The starting design was a 92-residue minibinder that laid its C-terminal strand against the strands of a bacterial arsenate reductase (glutaredoxin), with its helices resting alongside. Every structure and binding effect described here was predicted by computation, not measured.

Target sequence: MSLLNENKIHYTVIEYLKNPLSFNDVLLLSKKLSLDPREFVRKNEKDFKENNLELMIEDKNKMAQSISKFPKIMERPILVKGDKAIIGRPPENILKLVQK

Starting design: MLEIAKELIKKGGFDQDAFVKFLLTGDEKELEKIKDFIDKKGVSLDKLDKMEKELKKFYEKYSHLMSPRERRNMERYIEFLENMVIMFIGPQ

The two are predicted to dock like this:
Amino acid sequence: MSLLNENKIHYTVIEYLKNPLSFNDVLLLSKKLSLDPREFVRKNEKDFKENNLELMIEDKNKMAQSISKFPKIMERPILVKGDKAIIGRPPENILKLVQK
Amino acid sequence: MLEIAKELIKKGGFDQDAFVKFLLTGDEKELEKIKDFIDKKGVSLDKLDKMEKELKKFYEKYSHLMSPRERRNMERYIEFLENMVIMFIGPQ
Repeated sequence: MSLLNENKIHYTVIEYLKNPLSFNDVLLLSKKLSLDPREFVRKNEKDFKENNLELMIEDKNKMAQSISKFPKIMERPILVKGDKAIIGRPPENILKLVQK
Repeated sequence: MLEIAKELIKKGGFDQDAFVKFLLTGDEKELEKIKDFIDKKGVSLDKLDKMEKELKKFYEKYSHLMSPRERRNMERYIEFLENMVIMFIGPQ
């Protein structure tokens, strides 16, 4: 938050549990991050473990469907700008999104 | 021409009337309505990405038929979309 304000960046916040990403949105996010869906999931989440989602990790489409179905397993925060996205952990990563 | 652009905005899930008002007036309040709308209703990344790309193609194809004011405001609208940061947050 403060890094965005210090750099005078206008942003919009979405609580993704209220507005879950669709399967296509997750695939698009994967493209913007340049990461496979398995690279932005939280494997220690209850939903990940209880639904045996580790069995789906090697299949990009199944992992993306799992993120849409169980949105709590998605890594957060994620910031999107145009064709690019970044995981905002650590917070300093957001500078990579807005400087270029 | 304008009707094509309005349909692209509608497909993206945004307010066609705000778009037209911004194009004609350049009033930044119409851009802020877009931001407020996303804050309250959310956005489909897929629809937004498609709308942005199609608006750019539309602008390239039809910009020569636009007034200087319309061209400037189309560029500002597209730039707003390109530079808008969407932050997805959730519980710790």

Binder residues 85 to 89 made backbone hydrogen bonds with target Thr12, Ile14 and Tyr16 on one side and Ile78 and Val80 on the other. The binder's fourth helix met target Asp25, Leu28 and Lys32. Each variant made replacements in the current lead, the best binder up to that point.

The first variant, p.Met84Leu, changed a loop methionine that only grazed target Thr12, Val80 and Lys81. Predicted affinity rose, and this became the current lead. The leucine settled against target His10 and Tyr11, suggesting that its branched, less flexible side chain suited that surface.

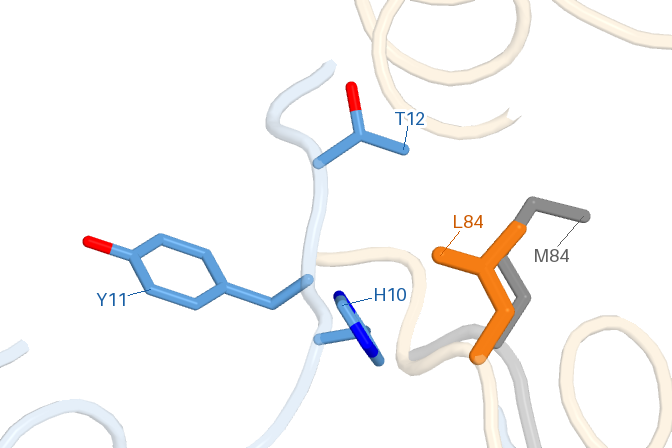
The p.Met84Leu site, with the old side chain gray, the new one orange, and target His10, Tyr11 and Thr12 blue. Only one of the repeated predictions is pictured each time, with dashes for its possible hydrogen bonds; the text goes by what most predictions agree on, which may be fewer bonds.

In p.Pro91Ser, the outgoing proline had rested on target Leu17 and Arg76. The modelled interaction was about as strong as before, so proline stayed. Serine hydrogen-bonded to target Glu15 instead, apparently an even trade.

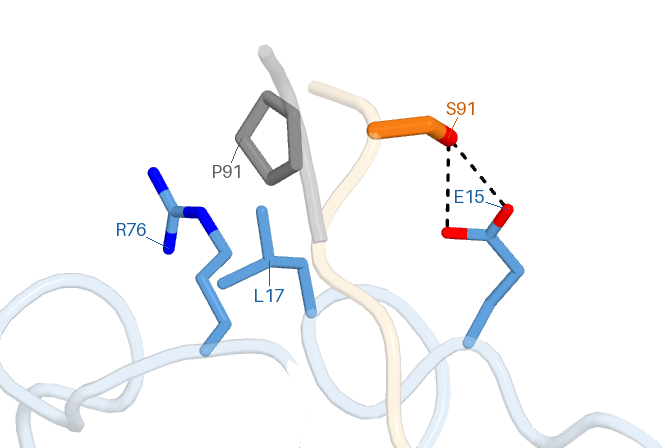
The p.Pro91Ser site with target Glu15, Leu17 and Arg76.

Next, p.Asp46Val replaced an aspartate whose contact was a backbone hydrogen bond to target Asp25. The calculation favored it, and it was carried forward. Valine kept that bond and packed against target Asn24, Asp25 and Leu28. It probably helped both by covering this helix and by removing a negative charge beside another.

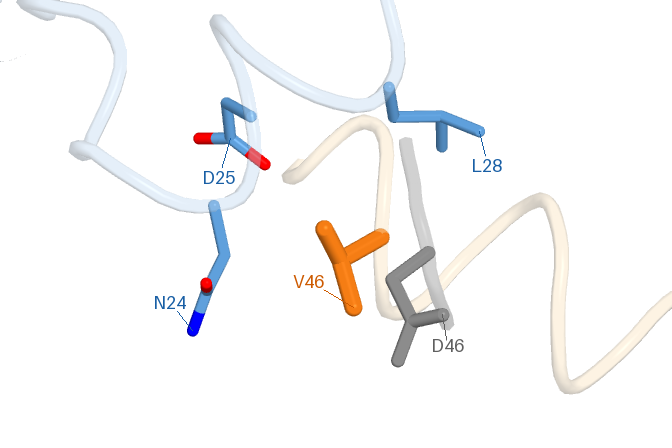
The p.Asp46Val site with target Asn24, Asp25 and Leu28.

The pair p.Val85Gly + p.Gln92Glu changed a valine nestled among target Ile9, Tyr11, Leu79 and Lys81, and a glutamine that skimmed target Arg89. Predicted affinity fell. Glycine kept the backbone bonds but lost the packing, which likely outweighed the glutamate's new salt bridge to target Arg89.

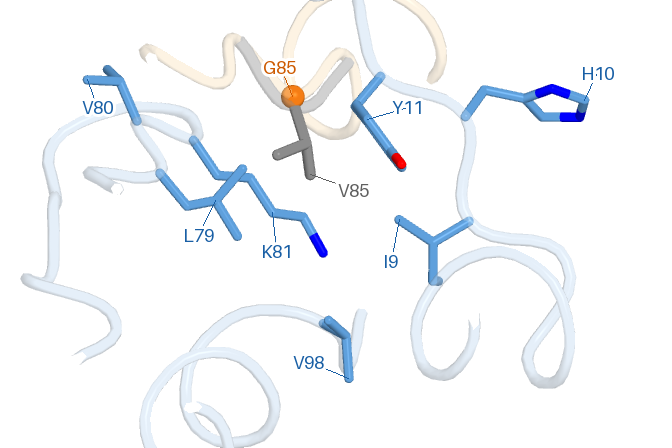
The p.Val85Gly site with target Ile9, Tyr11, Leu79 and Lys81.

In p.Asn83Tyr + p.Met87Phe, the asparagine had scarcely reached target His10 and Lys81, while the methionine lay against target Met1, Pro77 and Leu79. The modelled interaction got weaker. The binder shifted: tyrosine took over backbone pairing with target Thr12, and position 87 moved along to target Ile14 and Tyr16. The slipped strand may have fitted less well, though this variant alone could not say which ring was responsible.

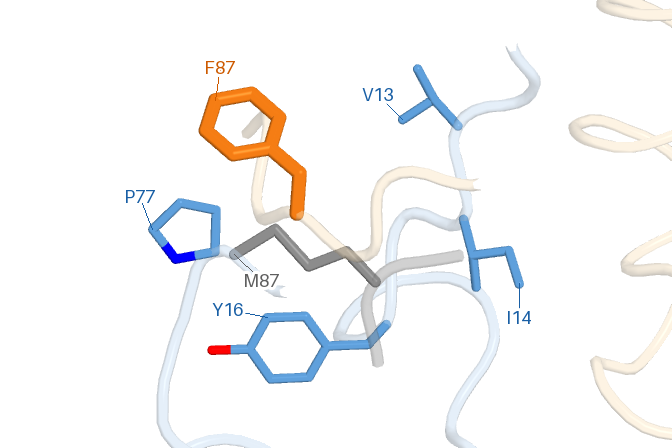
The p.Met87Phe site with target Val13, Ile14, Tyr16 and Pro77, the old binder overlaid on the new pose.

The variant p.Leu45Gln + p.Phe88Tyr altered a leucine touching target Leu29 and Val80 and a phenylalanine touching target Ile14, Leu21 and Val80. The calculation had no clear preference, and neither replacement was kept. Glutamine gave up target Leu29 but hydrogen-bonded to Lys32, while tyrosine held the old ring's contacts and added target Tyr16. Gains and losses may have cancelled.

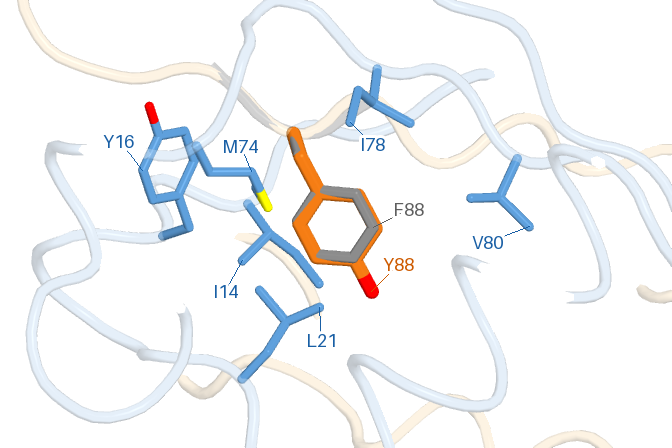
The p.Phe88Tyr site with target Ile14, Tyr16, Leu21 and Val80.

Before p.Ile89Val + p.Gly90Lys, the isoleucine sat on target Val13 and Glu15, and the glycine brushed target Tyr16 and Arg76. Predicted affinity held roughly level, leaving the current lead in place. Valine preserved the same contacts. Lysine leaned on target Tyr16 and Arg76, but repulsion from the arginine may have offset that packing.

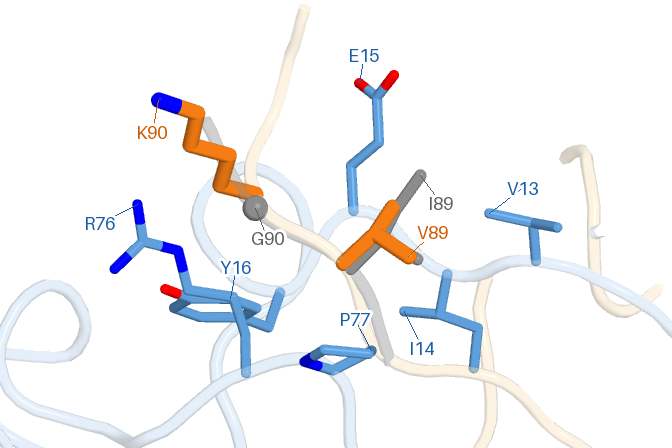
The p.Ile89Val + p.Gly90Lys sites with target Val13, Glu15, Tyr16 and Arg76.

The combination p.Ile38Gly + p.Val85Ile removed a side chain lying on target Thr12 and enlarged the one among target Ile9, Tyr11, Leu79 and Lys81. Modelled strength hardly changed, and the pair was set aside. Glycine nearly lost touch with the target, while the new isoleucine also reached target Leu4, so its pocket seemed to have room for another carbon.

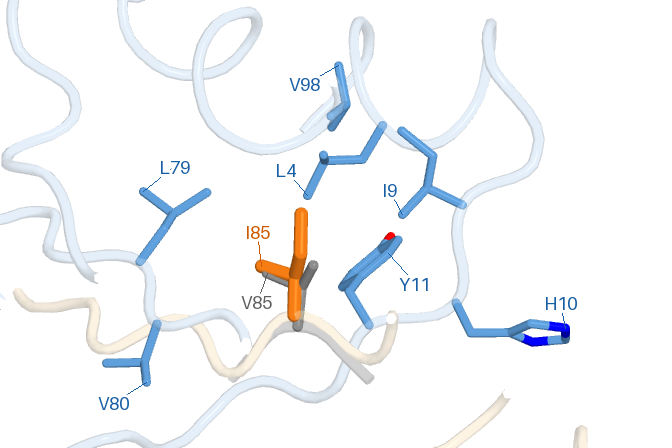
The p.Val85Ile site with target Leu4, Ile9, Tyr11 and Leu79.

With p.Val43Met, the change was to a loop valine in faint contact with target Ile14. The calculation rated the two about equally, and valine remained. Methionine did pack against that isoleucine, but perhaps gained too little to pay for ordering a flexible side chain.

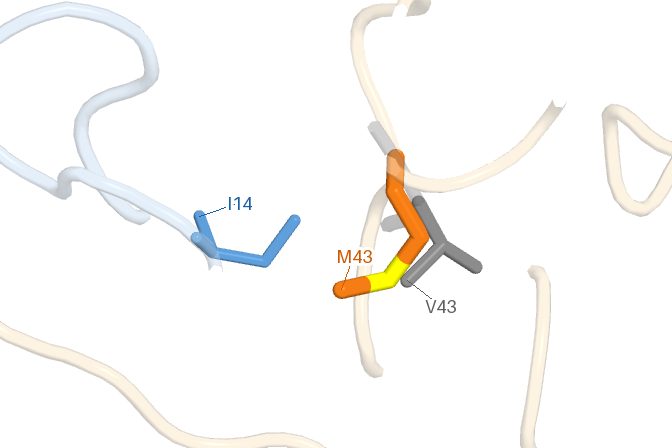
The p.Val43Met site with target Ile14.

In p.Ile38Glu + p.Leu84Glu, acids replaced residues resting on target Thr12 and Tyr11, respectively. The calculation disfavored the pair. Binder Glu38 found no lasting partner, and binder Glu84 exchanged its packing for a hydrogen bond to target Thr12. Losing nonpolar contact at either site could explain the result.

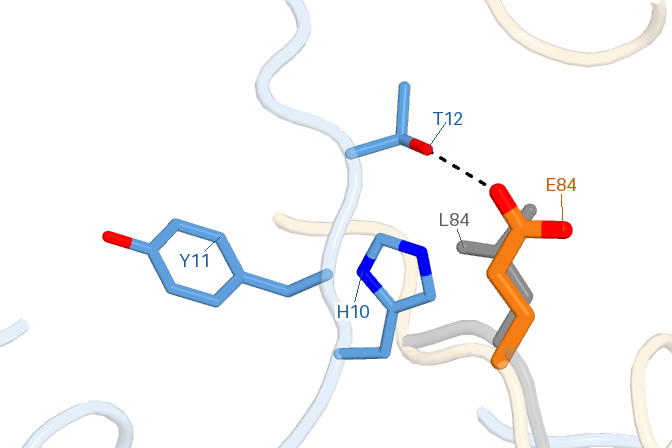
The p.Leu84Glu site with target His10, Tyr11 and Thr12.

The variant p.Leu24Glu + p.Phe88Leu changed a leucine with no persistent target contact and the ring lying on target Ile14, Leu21 and Val80. The modelled interaction got stronger, and both replacements entered the current lead. Binder Leu88 packed against target Ile14, Leu29 and Ile78, while binder Leu45 moved from target Leu29 to Leu21. The glutamate stayed off the interface. Better nesting of the two leucines is a plausible reason, but neither replacement was tested alone.

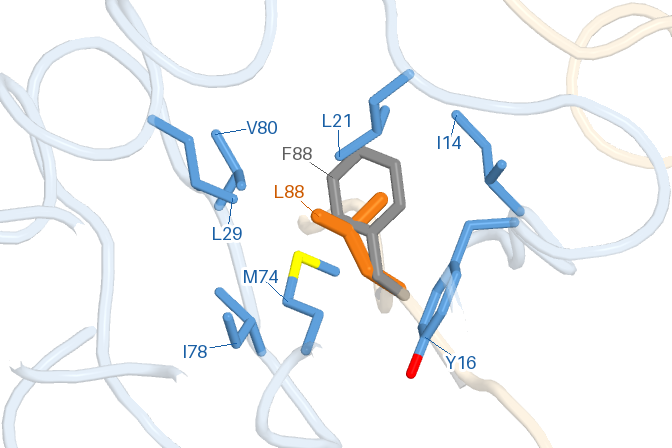
The p.Phe88Leu site with target Ile14, Leu21, Leu29, Ile78 and Val80.

Then p.Ile38Tyr + p.Leu84Gln replaced an isoleucine now touching target Thr12 and Ile14 and a leucine spanning target His10, Tyr11 and Thr12. Predicted affinity dropped. Tyrosine retained only target Thr12, and glutamine made just glancing contacts, so poorer packing at either position may have contributed.

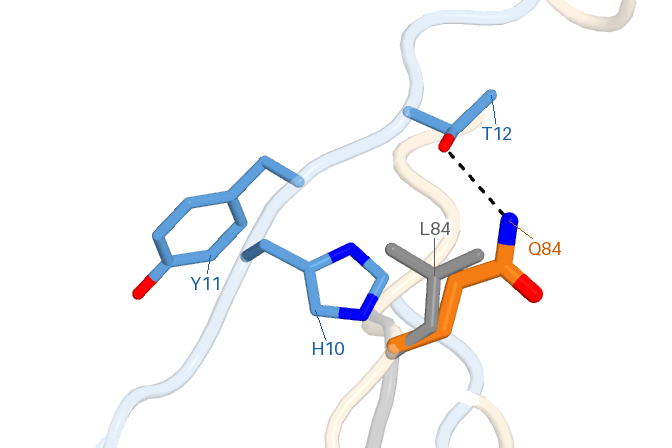
The p.Leu84Gln site with target His10, Tyr11 and Thr12.

In p.Leu45Phe + p.Val46Lys, the old residues had together covered target Leu21, Asn24, Asp25 and Leu28. This variant was disfavored by the calculation. Phenylalanine spread over more of the target, but lysine hardly engaged it, and both backbone hydrogen bonds to target Asp25 disappeared. The larger pair probably seated the helix less well.

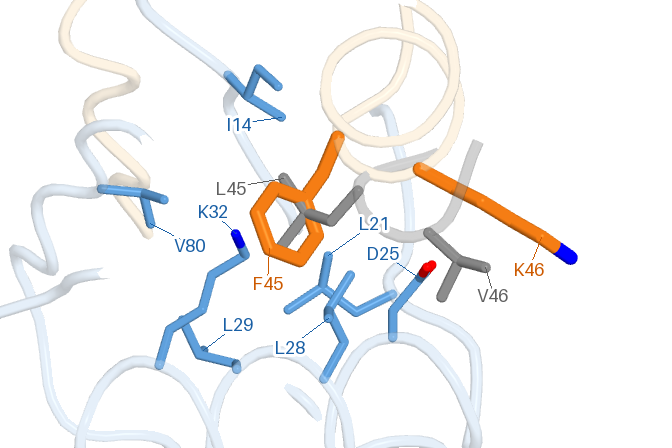
The p.Leu45Phe + p.Val46Lys sites with target Leu21, Asp25, Leu28, Leu29 and Lys32.

The single replacement p.Val85Ser returned to the valine surrounded by target Ile9, Tyr11, Leu79 and Lys81. Predicted affinity fell sharply. Serine packed only against target Tyr11 and lost the backbone bond to target His10. Like glycine, it likely left the pocket underfilled, and it also brought a hydroxyl into largely nonpolar surroundings.

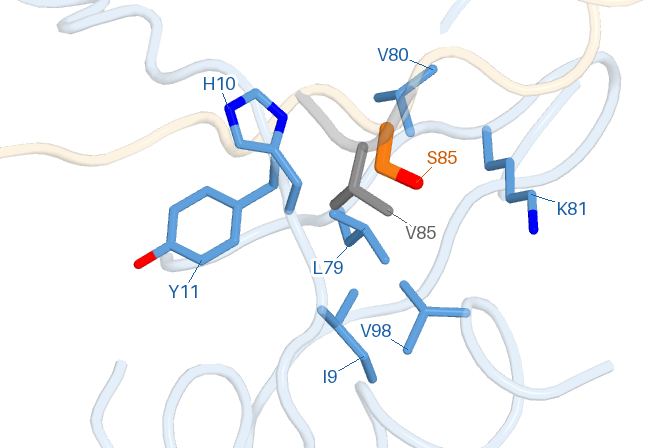
The p.Val85Ser site with target Ile9, His10, Tyr11, Leu79 and Lys81.

With p.Asn83His, a ring replaced an asparagine that now leaned on target Lys81. The modelled interaction weakened. Histidine kept that contact, while neighboring binder Leu84 lost target Thr12. Such a small change in contacts does not readily explain the outcome.

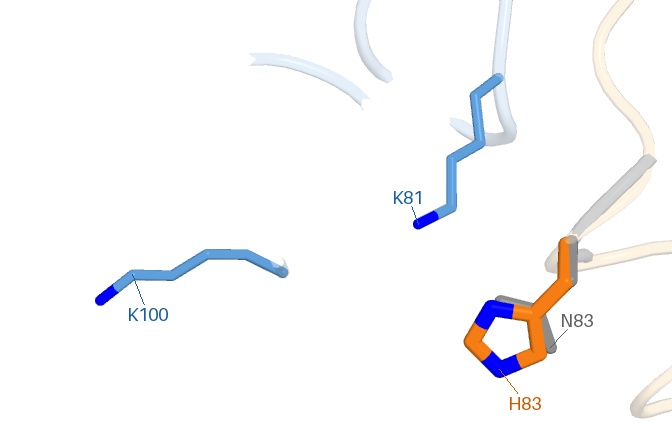
The p.Asn83His site with target Lys81 and Lys100.

The pair p.Phe80Asn + p.Leu84Asn changed a phenylalanine resting on target His10 and the leucine across target His10, Tyr11 and Thr12. The calculation strongly disfavored it. Binder Asn80 made no stable contact, and binder Asn84 offered only a hydrogen bond to target Thr12, which binder Lys35 and Ile38 stopped touching. Stripping the nonpolar cover from this patch was the likely cost.

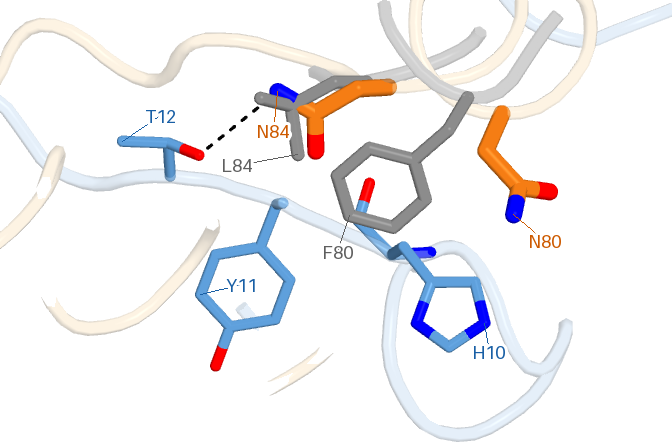
The p.Phe80Asn + p.Leu84Asn sites with target His10, Tyr11 and Thr12.

On its own, p.Asn83Tyr again replaced the asparagine beside target Lys81. Predicted affinity fell. Tyrosine packed among target Ile9, Tyr11, Lys81 and Val98 and paired its backbone with target Thr12 as the binder shifted. This replacement was therefore enough to move the pose, perhaps by competing for the pocket used by binder Val85.

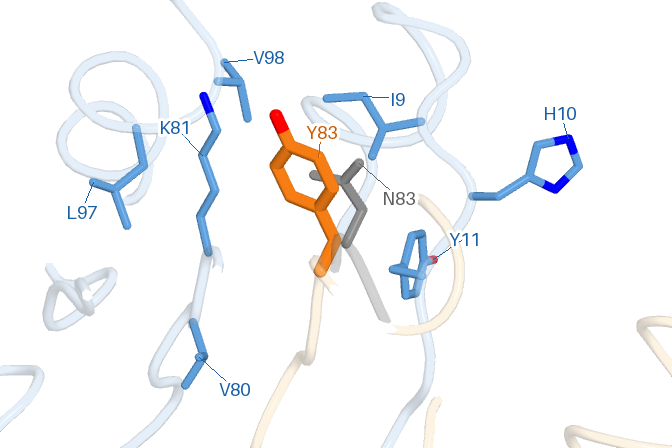
The p.Asn83Tyr site with target Ile9, Tyr11, Lys81 and Val98, the old binder overlaid on the new pose.

The best design overall carried p.Leu24Glu + p.Asp46Val + p.Met84Leu + p.Phe88Leu. The calculation favored it over the start by a wide margin and modelled its interface with confidence.

Final design: MLEIAKELIKKGGFDQDAFVKFLETGDEKELEKIKDFIDKKGVSLVKLDKMEKELKKFYEKYSHLMSPRERRNMERYIEFLENLVIMLIGPQ

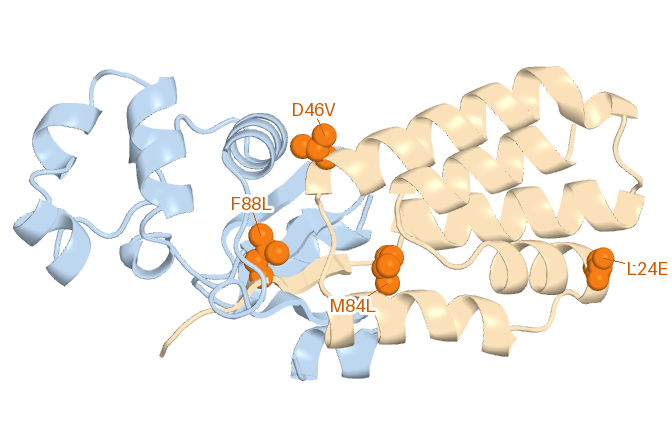
The final complex, with the target pale blue, the binder pale orange, and side chains that differ from the start as orange spheres.

Against this target, the predictions favored a binder strand at positions 85 to 89, held by backbone hydrogen bonds and surrounded by aliphatic side chains of moderate size. Binder position 85 called for valine, or possibly isoleucine, in the pocket of target Ile9, Tyr11 and Leu79. Leucine suited position 84, covering target His10 to Thr12 with binder Phe80 nearby. Leucine also fitted position 88, although its predicted gain came together with binder Glu24. On the helix, binder Leu45 and Val46 combined packing with backbone bonds to target Asp25.

The predictions argued against tiny or polar residues at binder position 85, histidine or tyrosine at 83, and aspartate at 46. On the less certain evidence of paired replacements, they also disfavored lysine at 46 and polar residues at 80 and 84. Variants that gave up nonpolar packing for a new hydrogen bond or salt bridge at best left predicted affinity where it was.